Biochemist: How does a nanobody grip a site lined mostly with phenylalanines and aliphatic side chains while also satisfying its scattered polar groups? The target is a bacterial ester cyclase.

Target sequence: MADTQTVKDTARAFYESYNRKDLDASFATYVSADLVNHVMGGAFDRAGWLAADKTLFPAFEDFTLAVLDQVAEGDKVATRYRLGGTHTGEFFGIAASGNTAFLTGTSVDRVVGGQIAEHWGDLDFTGFLQQLSTPTASA

Starting nanobody: QWQLVESGGGLVQAGGSLRLSCTASGFTLSNFVVGWYRQTAGNEREWVAFIFPDGSTLYADSVKGRFTISRDNAKNTVYLQMNSLKPEDTAVYYCAARSKDSFATSWGQGTPVTVSS

The predicted pose of the binder on its target:
Amino acid sequence: MADTQTVKDTARAFYESYNRKDLDASFATYVSADLVNHVMGGAFDRAGWLAADKTLFPAFEDFTLAVLDQVAEGDKVATRYRLGGTHTGEFFGIAASGNTAFLTGTSVDRVVGGQIAEHWGDLDFTGFLQQLSTPTASA
Amino acid sequence: QWQLVESGGGLVQAGGSLRLSCTASGFTLSNFVVGWYRQTAGNEREWVAFIFPDGSTLYADSVKGRFTISRDNAKNTVYLQMNSLKPEDTAVYYCAARSKDSFATSWGQGTPVTVSS
């Protein structure tokens, strides 16, 4: 039985592990093989989540993820984070802009035995895509 | 299996109009950021317009005032109304959807548009 601090620490460690840019290792350590993933109305499983998030690293040089806040109760934790970097590769059909852009996201994770067993999320894509789509002013 | 299918492309005279459709199967478009893109031969795909889950929209400068993106949730379809078409609007038009809660992207196969003068 994990206390709320252990649940918070697991989720924080998972999200901060994105900064090592080795999501195969991150998922092996922190995400249950039996994951129930609720994003996309349940359309993506663990492998789908892994593959989708790997697309961040070639798109954003100097990619960083920072955990901004956490609230936990029982075996669930909400983690608010900020991720992004310099847009140097194609992302969502937008050619590299050279803009610096950051996205705020919130995930809810149920943690069992030191691993995320259930995952929900939301991303502020409107603000992010606006940052990527704004023409860069001439130097 | 989920798919996006574009339709409505064709040949049109300059100054004319077309409406493109992007219909999803296997998933619900209203939970996605949906974009229209276009690509000419030998060039990178460029974005044209986005519609967000909350209904807000964003347009590339080259199409503002001429193109309108909209969504019909009952038909699971996003539209691009293209008015005052110019020869430089000639391209293959693609739609793509990205979930508001993940980085997954689904692409359509494209619908060609030719604007003759």

Structural biologist: Every structure and binding effect here is computed rather than measured. Numbering is sequential along each chain, with no antibody scheme. Initially, the binder's CDR3 places F103 in a hydrophobic pocket that includes target L56, L83, F91 and F125. CDR2 meets the target helix carrying T126, L129 and Q130. Each variant is compared with the parent sequence, meaning the best design so far.

Biochemist: What does F32Y/L58Y/K100G do to the binder?

Structural biologist: It is predicted to impair binding. In the parent sequence, F32 in CDR1 touches target M40, L58 in CDR2 touches target Q130, and K100 in CDR3 forms a salt bridge with target D122. The variant cannot be placed reliably, so the cause is unclear.

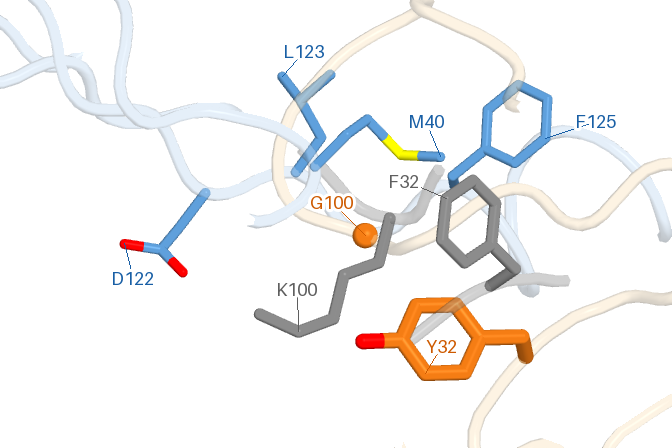
K100G and F32Y near target M40, D122 and L123, with old side chains gray, new ones orange and target residues blue. The close-ups each come from a single predicted structure, whose polar contacts are dashed; the text goes by what most predictions agree on, which may be fewer bonds.

Biochemist: And R98K/D101E/A104P, all in CDR3?

Structural biologist: Predicted affinity falls. Originally, R98 lies against target F91, F92 and F125, D101 hydrogen-bonds to the target's M40 backbone, and A104 meets target M40 and F44. No dependable pose emerges. Since the charges are preserved, shape may be the problem.

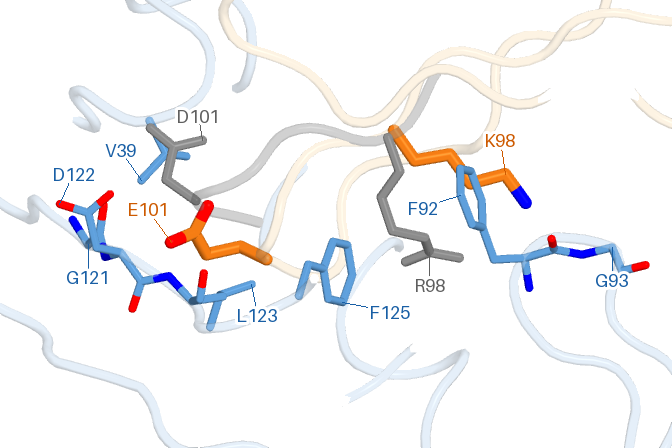
D101E and R98K overlaid on the parent pose, near target V39, F92 and F125.

Biochemist: What about F52Y/R98K/D101E?

Structural biologist: That is computed to be unfavorable too. F52 in CDR2 rests on target T126 and L129, and tyrosine adds a hydroxyl, but the new contacts are uncertain. The recurring R98K/D101E pair is a suspect, though it is not isolated.

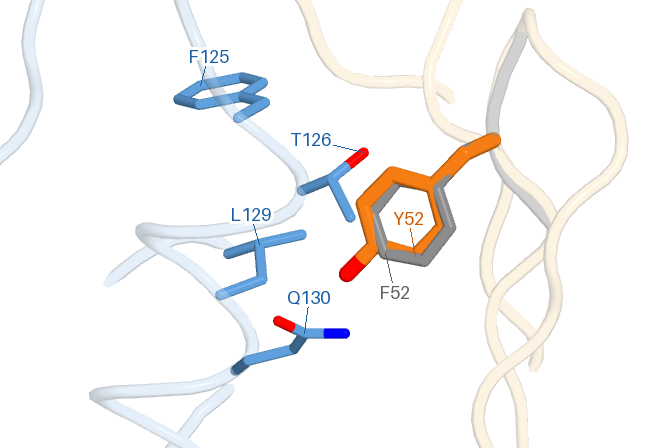
F52Y overlaid on the parent pose, near target T126, L129 and Q130.

Biochemist: How does S99T fare alone?

Structural biologist: It is predicted to impair binding. S99 in CDR3 touches target M40. Threonine's extra methyl group may crowd or distort the loop, although there is no trustworthy pose to confirm that.

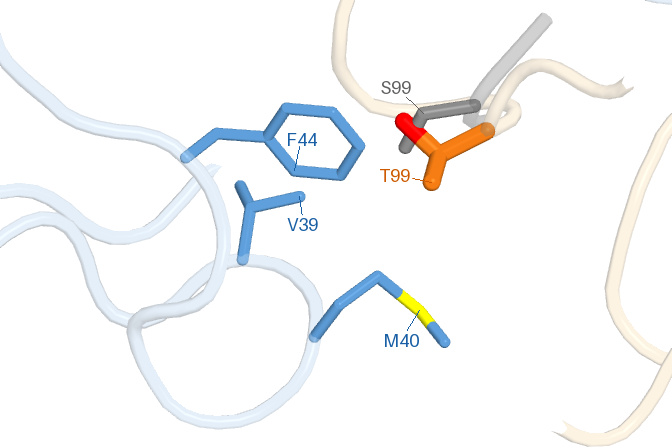
S99T near target V39, M40 and F44.

Biochemist: And R98N/D101Y/A104V?

Structural biologist: Predicted affinity falls, so the starting design remains the parent sequence. The mutations shorten the side chain beside the target's phenylalanines and enlarge those beside its M40. Without a credible pose, I cannot apportion the blame.

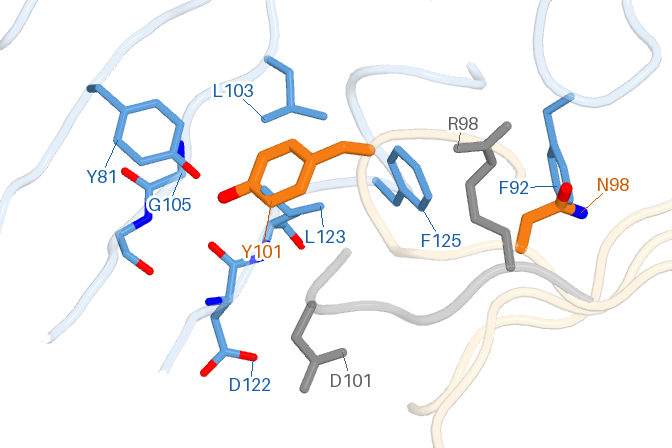
D101Y and R98N overlaid on the parent pose, near target Y81, F92, D122 and F125.

Biochemist: What happens with F52M/R98P/K100T?

Structural biologist: Predicted affinity rises sharply, and this becomes the parent sequence. P98 keeps arginine's contacts with target F92 and F125, gives up F91, and adds T126 and L129. M52 now meets target Q130. T100 loses the salt bridge but retains the backbone hydrogen bond to target L123. Binder V33 gains a backbone hydrogen bond to target T126, which binder P53 also reaches, while some packing on target M40 and F92 disappears. Proline may stiffen the loop and suit this nonpolar patch better than arginine, but the credit belongs to the whole set.

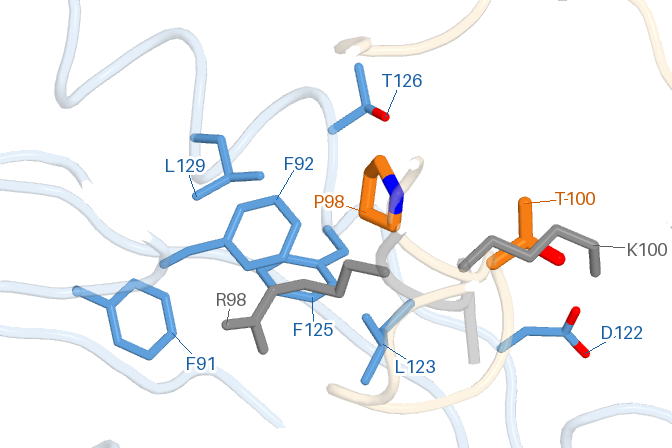
R98P and K100T near target F92, D122, L123, F125 and T126.

Biochemist: What does P53S/P98Q/S102M do?

Structural biologist: It is computed to be strongly unfavorable. Both prolines touching the target helix become flexible polar residues, and S102, beside target V39 and F44, grows. Lost rigidity or crowding could be responsible, but the binding mode is unresolved.

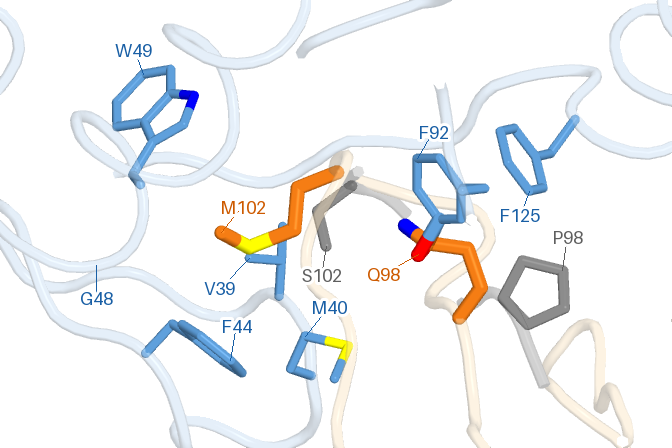
S102M and P98Q near target V39, F44, F92 and F125.

Biochemist: And D101Q alone?

Structural biologist: Predicted affinity falls. Glutamine preserves aspartate's contacts with target V39 and G121 and its hydrogen bond to the M40 backbone. However, binder S102 loses target V39, A104 loses target M40, and V33 loses its bond to target T126. The longer side chain may nudge the loop out of position.

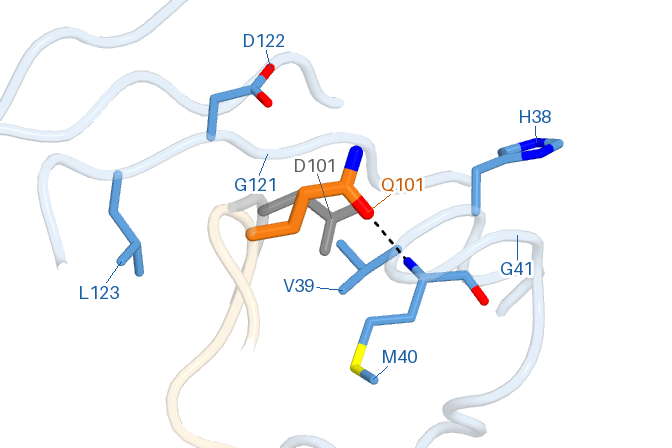
D101Q near target V39, M40 and G121.

Biochemist: What about T105I in CDR3?

Structural biologist: It is predicted to improve binding and joins the parent sequence. Both residues touch target F92, but isoleucine offers a wholly nonpolar surface, which plausibly suits the ring better. In CDR2, P53 and D54 gain contact with target Q130, including a backbone hydrogen bond from D54, while binder F50 and P98 let go of F92.

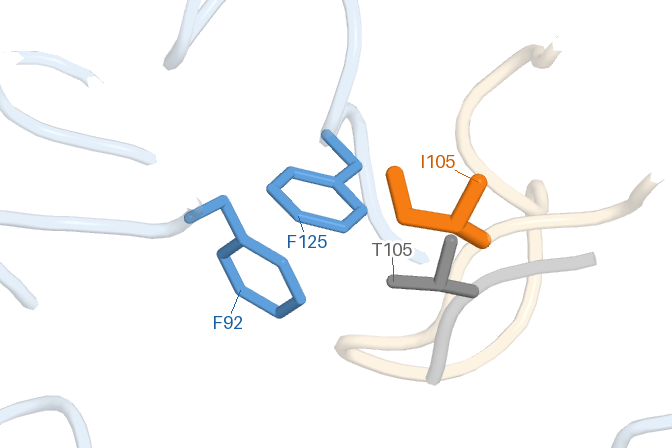
T105I near target F92 and F125.

Biochemist: How does M52G/P53A/D101N compare?

Structural biologist: Predicted affinity falls steeply. M52 by now lies along target L129, Q130 and S133, whereas glycine only grazes Q130. A53 makes a backbone hydrogen bond to Q130, but the bonds from binder V33 and D54 vanish. N101 keeps its bond to target M40 and loses G121. Reduced helix coverage is a plausible cause, though no mutation is isolated.

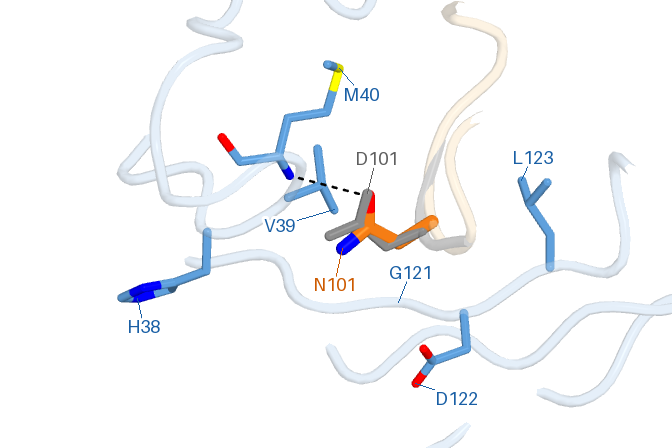
D101N near target V39, M40 and G121.

Biochemist: And reversing the charge with D101R?

Structural biologist: That is computed to be highly unfavorable. Arginine forms a salt bridge with target D122 but abandons V39, G121 and the M40 backbone. Binder V33 also loses its hydrogen bond. The new ion pair apparently cannot replace aspartate's fit.

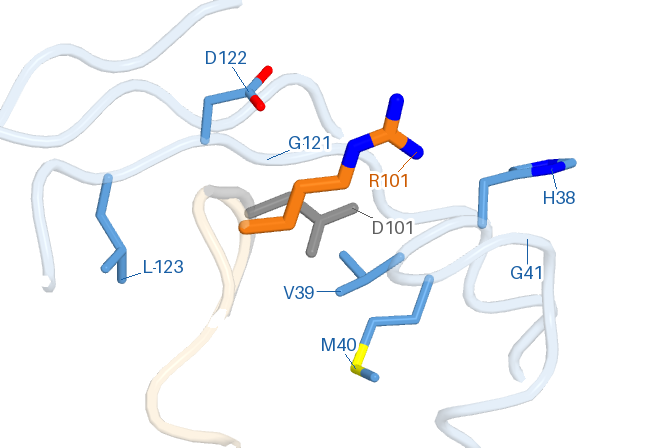
D101R near target V39, M40, G121 and D122.

Biochemist: What does A104L do?

Structural biologist: It is predicted to impair binding severely. Alanine's methyl group sits against target M40 and F44. Leucine yields no reliable placement, and I suspect it is too large for the space, however hydrophobic the surroundings.

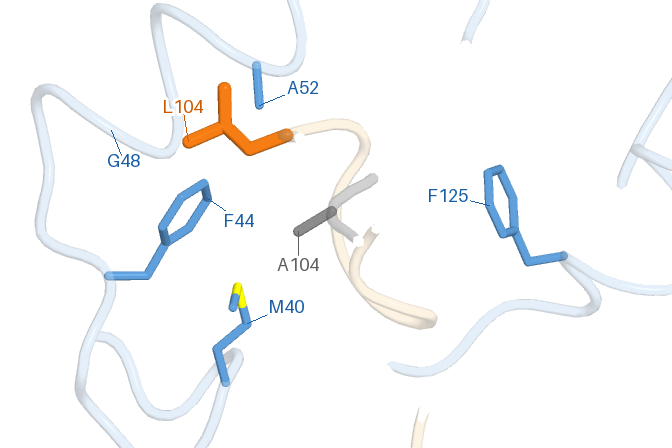
A104L near target M40, F44 and A52.

Biochemist: And M52N/D54A/S99F?

Structural biologist: The combination is computed to be very unfavorable. N52 touches target T126 in place of methionine's broader patch, and A54 loses target Q130. F99 leans on target M40, which serine now only brushes. Despite some gains elsewhere, binder V33 loses target L129 and its bond to T126, suggesting a poorer fit along the helix.

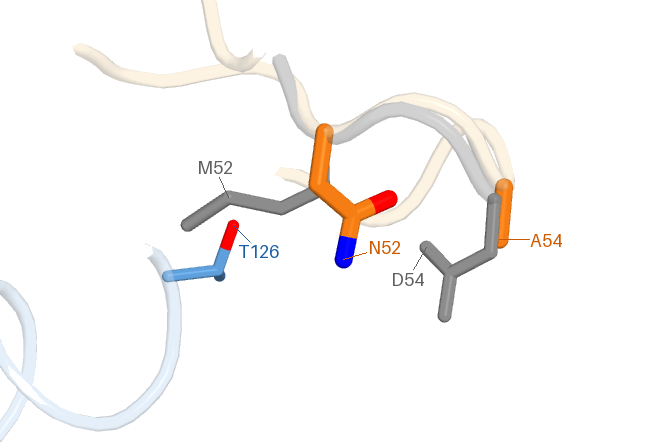
M52N and D54A near target T126, with the parent binder overlaid on the new pose.

Biochemist: What about I105V?

Structural biologist: Predicted affinity falls. Valine still touches target F92, but binder D54 loses target Q130 and binder L58 loses target I94. Since threonine and valine both trail isoleucine, size seems to matter alongside hydrophobicity.

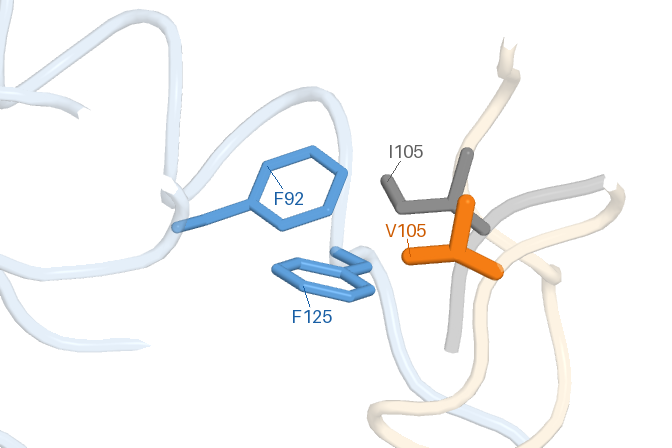
I105V near target F92 and F125.

Biochemist: How does S99I fare?

Structural biologist: It is predicted to impair binding greatly. Serine skims target M40 and F125, and isoleucine likewise only skims F92 and F125. The binder shifts, gaining some contacts but separating its V33 from target T126. As with threonine, branching near the backbone may disturb the loop.

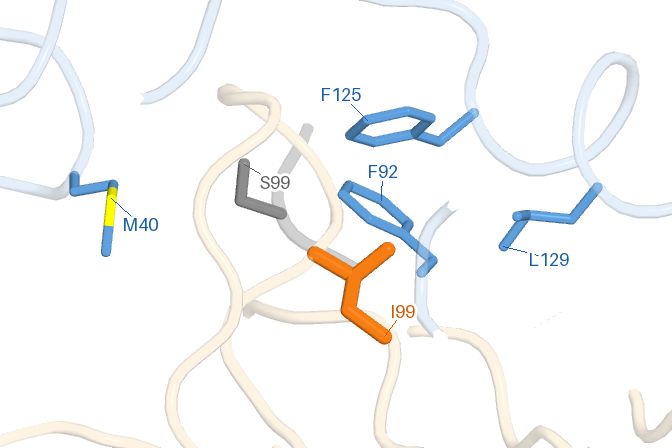
S99I near target M40, F92 and F125.

Biochemist: And D101Y by itself?

Structural biologist: Predicted affinity falls sharply. The ring probably cannot fit where aspartate nestles against target V39, M40 and G121, although the variant's pose is too uncertain to show this.

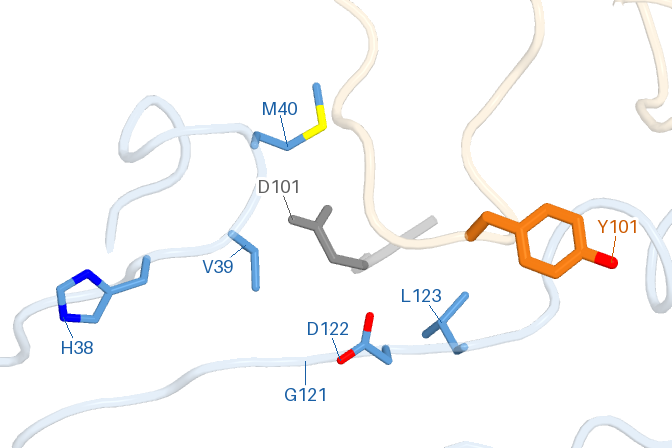
D101Y overlaid on the parent pose, near target V39, M40 and G121.

Biochemist: Which design comes out best overall?

Structural biologist: The one carrying F52M/R98P/K100T/T105I. Its predicted binding is far better than the starting design's, and its interface is modelled with moderate confidence.

Final sequence: QWQLVESGGGLVQAGGSLRLSCTASGFTLSNFVVGWYRQTAGNEREWVAFIMPDGSTLYADSVKGRFTISRDNAKNTVYLQMNSLKPEDTAVYYCAAPSTDSFAISWGQGTPVTVSS

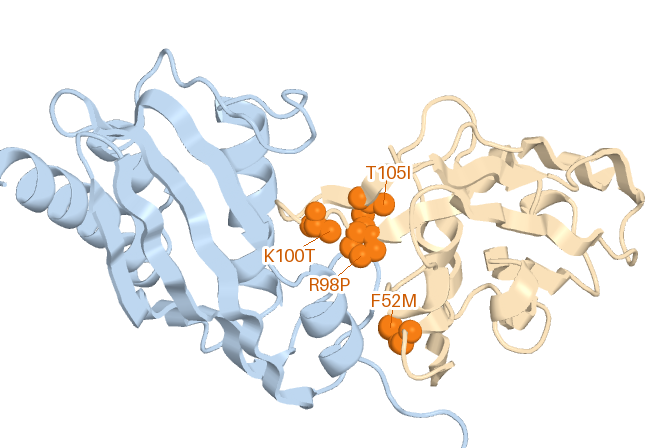
The whole final complex, with the target pale blue, the binder pale orange and the F52M/R98P/K100T/T105I side chains as orange spheres.

Biochemist: So what does this target want from a binder?

Structural biologist: The predictions favor nonpolar packing supported by hydrogen bonds involving the backbone. Binder F103 fills the pocket, though no variant tests it. Isoleucine is the preferred residue tried at 105, against target F92. M52 and P98 cover the target helix and T100 pairs with the target's L123 backbone, but their benefit is established only as a group. Backbone bonds from binder V33 and D54 to that helix accompany the gains.

Near target V39, M40 and F44, the predictions favor compact binder residues: serine at 99, aspartate at 101 and alanine at 104. They argue against adding bulk there, against stripping CDR2 of its helix contacts, and against trading a close fit for a salt bridge to target D122.